This site on a STAS domain-containing protein from Magnetospirillum posed a problem of mixed chemistry. Its helices presented leucines and tyrosines that could be buried, but nearby lay acidic and basic side chains that needed water or a polar partner.

Target sequence: MQYKVQNDGNIALVVLEGQLDFSANDTFEKLLDTLKSSKPAKLVFDLSGLTTIDSVGLGLLYIASEDLQGVPVVLRNPQGYVARLLDLTDASKMFQIERM

Starting nanobody (VHH): EVQLVESGGGLVQPGGSLRLSCAASGVTFPPLLMGWFRQAPGKGREFVATHPAILGGYRTNYADSVKGRFTISRDNAGNSVYLQMNSLRAEDTAVYYCLFIPEVVDLDEDDFEYWGQGTQVTVSS

Backbone model:
Amino acid sequence: MQYKVQNDGNIALVVLEGQLDFSANDTFEKLLDTLKSSKPAKLVFDLSGLTTIDSVGLGLLYIASEDLQGVPVVLRNPQGYVARLLDLTDASKMFQIERM
Amino acid sequence: EVQLVESGGGLVQPGGSLRLSCAASGVTFPPLLMGWFRQAPGKGREFVATHPAILGGYRTNYADSVKGRFTISRDNAGNSVYLQMNSLRAEDTAVYYCLFIPEVVDLDEDDFEYWGQGTQVTVSS
Repeated sequence: MQYKVQNDGNIALVVLEGQLDFSANDTFEKLLDTLKSSKPAKLVFDLSGLTTIDSVGLGLLYIASEDLQGVPVVLRNPQGYVARLLDLTDASKMFQIERM
Repeated sequence: EVQLVESGGGLVQPGGSLRLSCAASGVTFPPLLMGWFRQAPGKGREFVATHPAILGGYRTNYADSVKGRFTISRDNAGNSVYLQMNSLRAEDTAVYYCLFIPEVVDLDEDDFEYWGQGTQVTVSS
């Protein structure tokens, strides 16, 4: 997994690419540490560049929501199947989902 | 290749109960989720319930039409899913299909959803 953080004022935009799965765990932890330090008012994950997802990867998104304590988390541009998985897991109760 | 076998369907009177079972075999990875859909005659396939493999924020999810009457569960090994159907009504008559989604999903492939052959549930006096 690769990521790029783009700050737009108090909004952290994180563009994710590649495999959001078990292999991403260490990289994602480092990402969360960076986000906690910057204390954004809103966090956006752009999912359009993902090629693979598993249960660990989906769980990492939930951990981000818990760790950032009340920071709104937006999932942007899920591909068709990622969007279906989010529906089947009832993720809209935890995240705002945007298609652009 | 994952194979799904549903069982437990049948004919039941309104107000009765049935328990559906779905067993997955040929499983290389545990499921990300398992669930149930149904299809009544002349209609499209309708969501009933899902049970995720992962705890920690994931929840069972139910269609509004079955909440309070149906309960989805999984065994401890995670390769079987069950649907307890109580207080059955005529509108519950359908073929019930088991859904299996593997823990690892390749977003470039079409075979990420595995479906069983279905089991008939008929609710009639």

Residues are numbered sequentially along each chain, without an antibody scheme. All structures and binding effects here came from computation rather than measurement. Each round mutated the baseline, the best nanobody up to that point.

## Round 1: F112I

F112I in CDR3 was predicted to be strongly beneficial and became the baseline. Like the phenylalanine, the isoleucine packed against target Y81. Binder E103 gained contacts with target D54 and S55, and binder V105 with target I53, while binder L107 left target Y81. The smaller side chain may have let the loop settle differently.

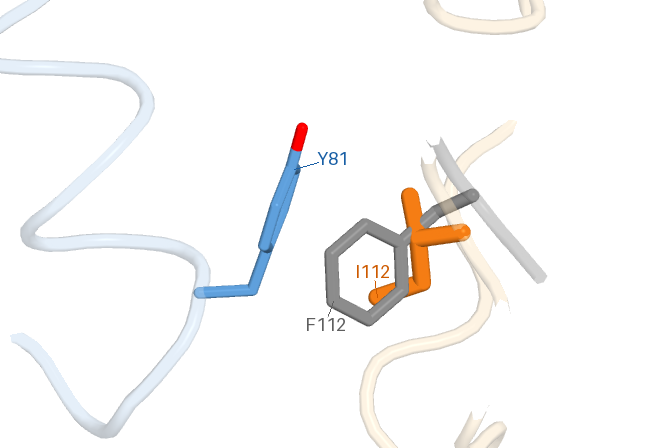
F112I beside target Y81, with the old side chain gray, the new one orange and the target blue. Throughout, dashed lines are the polar contacts of just the one model drawn; the discussion ignores those that don't recur across predictions.

## Round 2: G57P, L107W

With G57P in CDR2 and L107W in CDR3, predicted affinity fell sharply. G57 had only grazed target Y62, whereas L107 had packed on target L50, T51 and V82. The variant could not be placed reliably. Either proline's rigidity or tryptophan's bulk could have been responsible.

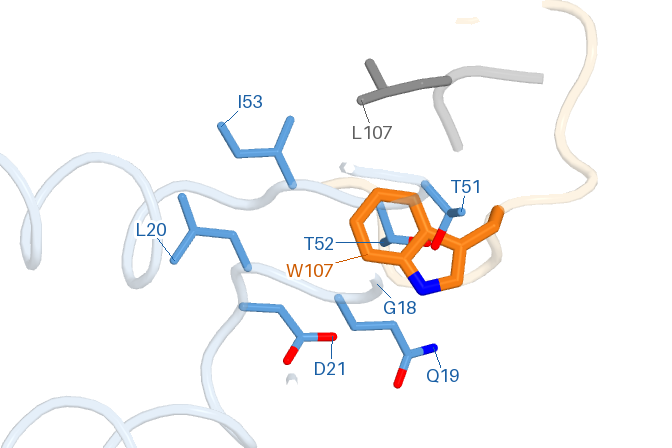
L107W, laid onto the baseline pose, near target Q19, T51, T52 and I53.

## Round 3: V105Y

V105Y in CDR3 was predicted to destabilize the complex severely. The valine had paired its backbone with target I53 and packed on target I53 and Y81. No dependable pose emerged with tyrosine, perhaps because this baseline relied on that close fit.

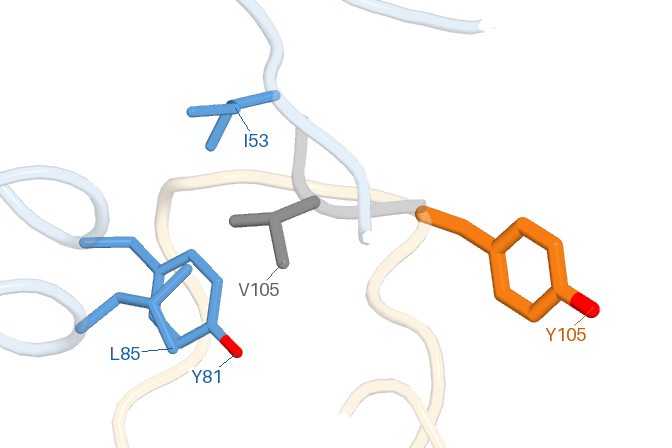
V105Y with target I53, Y81 and L85.

## Round 4: L32I, V105Y, L107P

Combining L32I in CDR1 with V105Y and L107P in CDR3 was far inferior by the score. L32 had rested against target D54, S55, L58 and L85, and proline removed the amide hydrogen available for pairing with target T51. The pose was uncertain, as with V105Y alone, so the other mutations could not be judged.

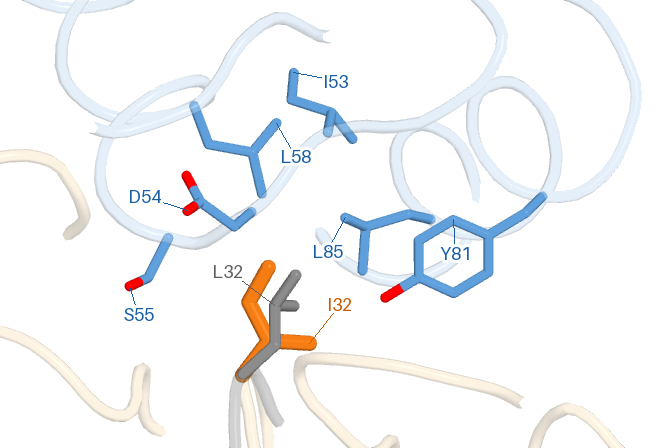
L32I among target D54, S55, L58 and L85.

## Round 5: Y58S, E103L, D108Q

Y58S in CDR2, with E103L and D108Q in CDR3, was expected to reduce affinity greatly. Binder Y58 had hydrogen-bonded to the target helix backbone and packed on target Y62. E103 had hydrogen-bonded to target S55, while D108 hardly reached the target. No credible pose remained, plausibly because serine lacked tyrosine's reach and leucine lacked glutamate's polarity.

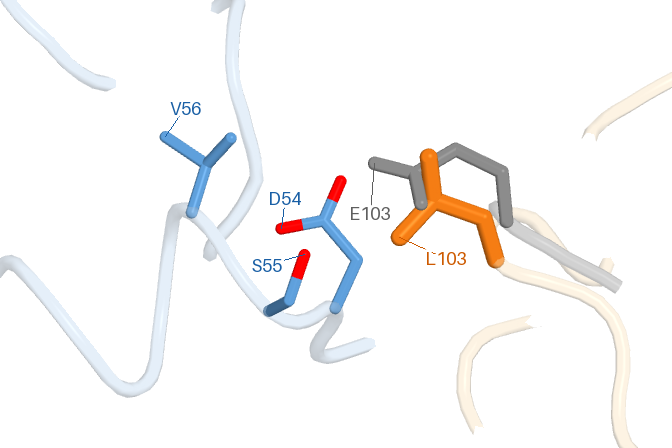
E103L beside target D54, S55 and V56.

## Round 6: L99K, I112L

The CDR3 pair L99K and I112L was predicted to be highly deleterious. L99 had brushed target L88, and I112 had packed on target Y81. The modelled pose became unreliable. A charge near nonpolar surface may have been costly, although the change in branching at 112 could also have mattered.

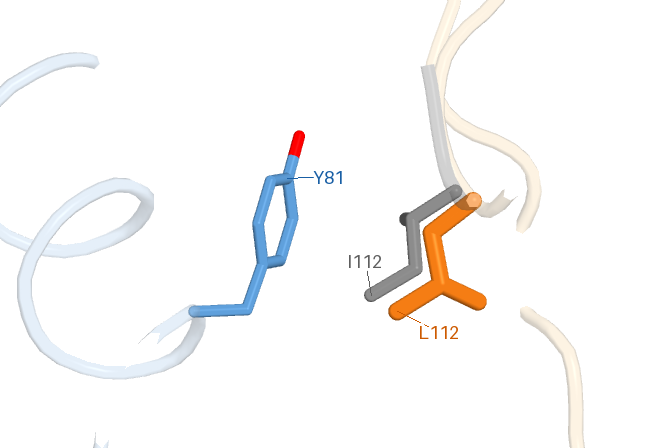
I112L, laid onto the baseline pose, beside target Y81.

## Round 7: I54T, L99N

Predicted affinity dropped steeply with I54T in CDR2 and L99N in CDR3. Binder I54 had packed on target S55, and L99 had lain near target L88. Both replacements were more polar, and no clear pose resulted. Together with round 6, this hinted that position 99 preferred a hydrophobe, though it was never mutated alone.

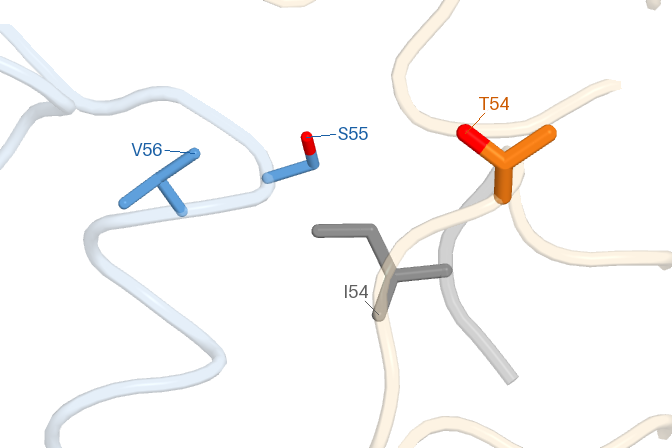
I54T, laid onto the baseline pose, near target S55 and V56.

## Round 8: E113A

E113A in CDR3 was predicted to destabilize the complex greatly. The glutamate had formed a salt bridge with target R84 and a hydrogen bond with target Y81. Alanine could supply neither, and the pose became uncertain, suggesting that this acid anchored the loop.

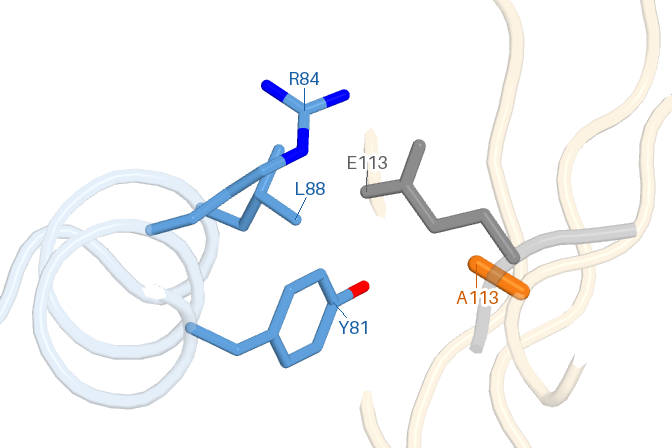
E113A, laid onto the baseline pose, with target Y81, R84 and L88.

## Round 9: L33I, P52L

L33I in CDR1 and P52L in CDR2 were together expected to enhance affinity, and both entered the baseline. Residue 33 shifted from target L88 to T89. Where proline had made no lasting contact, leucine packed on target L58 and T89. Binder I54 also gained target L58, G59 and Y62, while binder Y58 lost some contacts. Fuller nonpolar coverage of the helices probably helped.

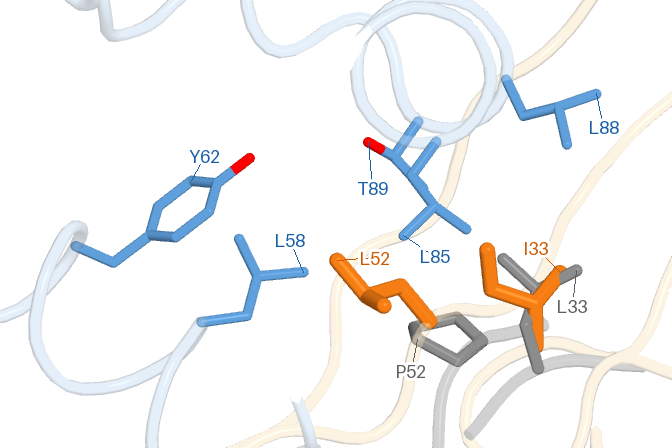
L33I and P52L with target L58, Y62, L85, L88 and T89.

## Round 10: I33V, L55Q, D106A

I33V in CDR1, L55Q in CDR2 and D106A in CDR3 were predicted to be neutral as a set and were not kept. Valine loosened the contact with target T89. Glutamine lost target L60 but retained the packing on target V56 and I63 and the backbone bond to target S55. Residue 106 stayed peripheral. These small losses were apparently tolerated.

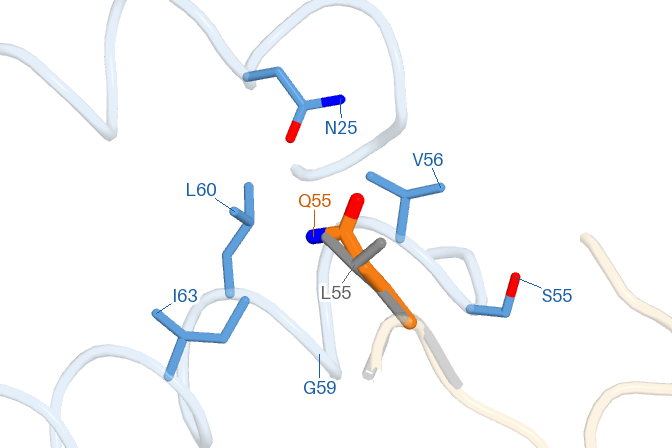
L55Q near target S55, V56, L60 and I63.

## Round 11: L107P

L107P in CDR3 left predicted affinity about level, so the baseline stood. Proline kept target T52 and Y81 but gave up target L50, T51 and V82, and binder V105 lost its backbone pairing with target I53. New contacts, including binder I33 with target L85 and binder L52 with target Y62, may have compensated.

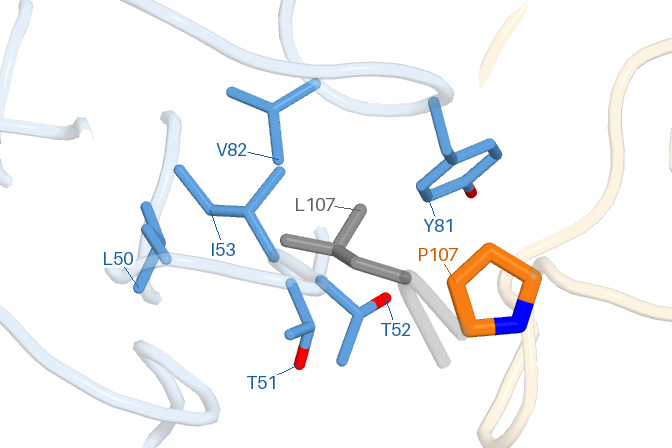
L107P with target L50, T51, T52, Y81 and V82.

## Round 12: L32I, V105Y, L107P

L32I in CDR1 with V105Y and L107P in CDR3 was superior by the score and became the baseline. I32 kept target S55 and L85, Y105 only skimmed target Q19 and T52, and P107 rested on target T52 and Y81. Backbone pairing with target T51 and I53 disappeared, while binder I33 gained target L85 and L88, and binder L52 gained target Y62.

The same mutations had fared badly in round 4, before L33I and P52L. Better helix packing may have freed CDR3 from its earlier pairing, though the contacts did not show which mutation brought the gain.

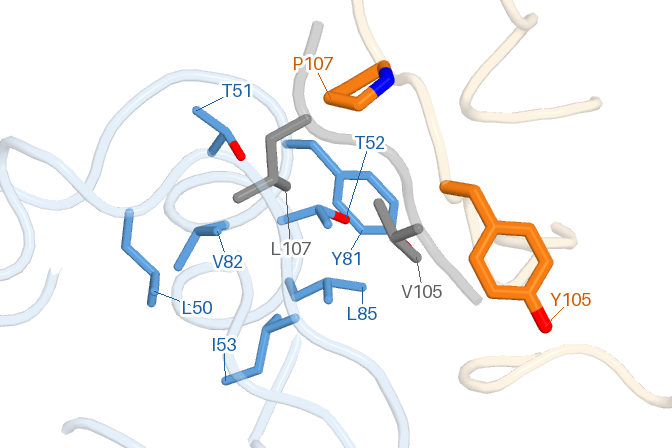
L107P and V105Y near target T51, T52, I53 and Y81.

## Round 13: L52A

L52A in CDR2 was expected to reduce affinity substantially. Leucine had spanned target L58, Y62 and T89, whereas alanine scarcely reached T89. Binder R59 also lost its salt bridge with target D90. This isolated mutation supported the need for nonpolar bulk at 52.

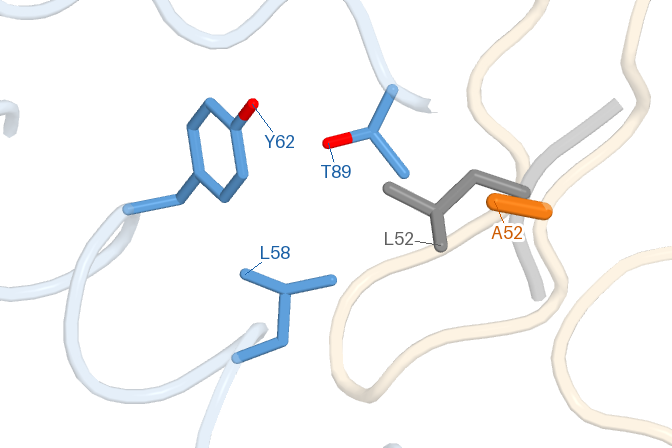
L52A with target L58, Y62 and T89.

## Round 14: T50S, L52K, I101F

T50S and L52K in CDR2, with I101F in CDR3, were predicted to be strongly deleterious. T50 had hydrogen-bonded to the backbone of target L88, I101 had packed on target L85 and L88, and L52 had lain between the helices. No trustworthy pose was found. Burying lysine was a plausible cause, as were a lost methyl at 50 and crowding at 101.

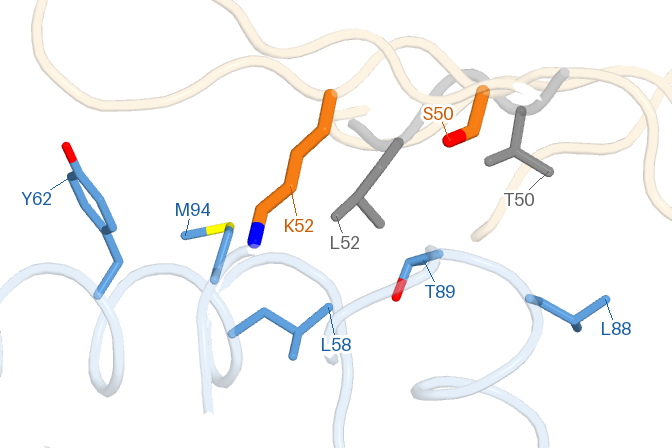
L52K and T50S with target L58, Y62, L88, T89 and M94.

## Round 15: E103K

With E103K in CDR3, predicted affinity fell a long way. Glutamate had hydrogen-bonded to the side chain and backbone of target S55, despite sitting near the acidic target D54. Lysine held no stable contact, and binder I32, I33 and T50 lost contacts with target L85 or L88. Accepting hydrogen bonds apparently mattered more than matching the neighboring charge.

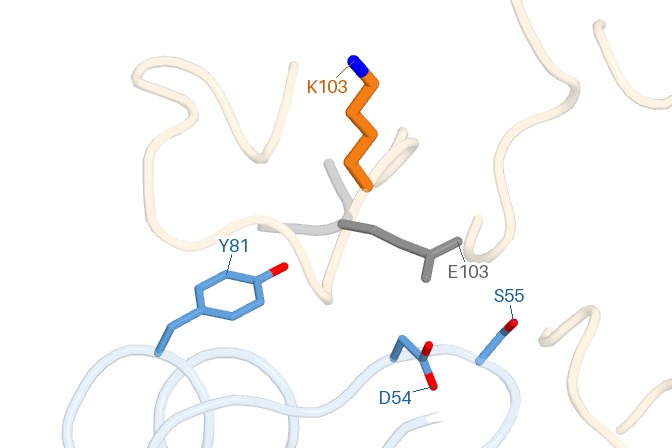
E103K near target D54, S55 and Y81.

## Round 16: I54M, E113S

I54M in CDR2 plus E113S in CDR3 was far inferior by the score. Binder I54 had covered target S55, L58, G59 and Y62, and E113 had paired with target R84. The variant had no convincing pose. Losing the salt bridge could have sufficed, as round 8 suggested, leaving methionine's effect unresolved.

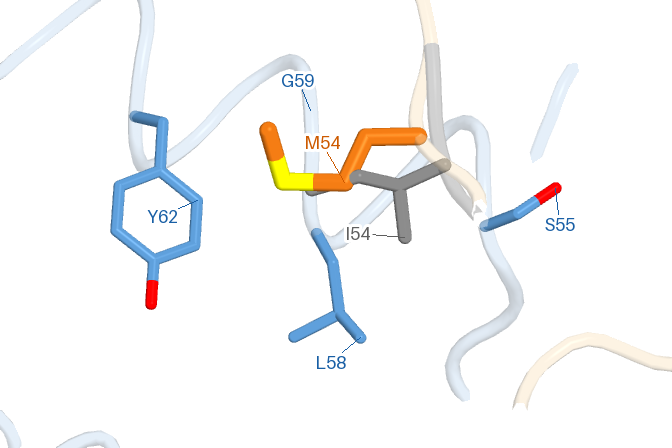
I54M with target S55, L58, G59 and Y62.

## The final design

The round 12 design was the best overall, carrying L32I, L33I, P52L, V105Y, L107P and F112I. It was far superior to the start by the score, and its interface was predicted with confidence.

Final sequence: EVQLVESGGGLVQPGGSLRLSCAASGVTFPPIIMGWFRQAPGKGREFVATHLAILGGYRTNYADSVKGRFTISRDNAGNSVYLQMNSLRAEDTAVYYCLFIPEVYDPDEDDIEYWGQGTQVTVSS

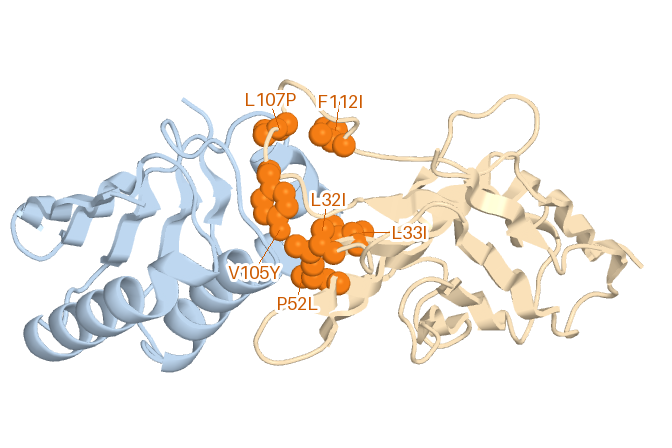
The final complex, with the target pale blue, the binder pale orange and the side chains that differ from the start as orange spheres.

The predictions favored aliphatic side chains against the target's helices: leucine at binder 52 for target L58, Y62 and T89, and isoleucine rather than phenylalanine at 112 for target Y81. Binder I32, I33, I54, L99 and I101 completed this packing, although none was mutated alone. Around it, the predictions favored acids at binder 103 for target S55 and at 113 for target R84, with binder R59 pairing with target E66 and D90.

They disfavored shrinking residue 52, removing either acid and, less certainly, placing polar groups at 99. Tyrosine at 105 was accepted only alongside L32I and L107P, once I33 and L52 were in place.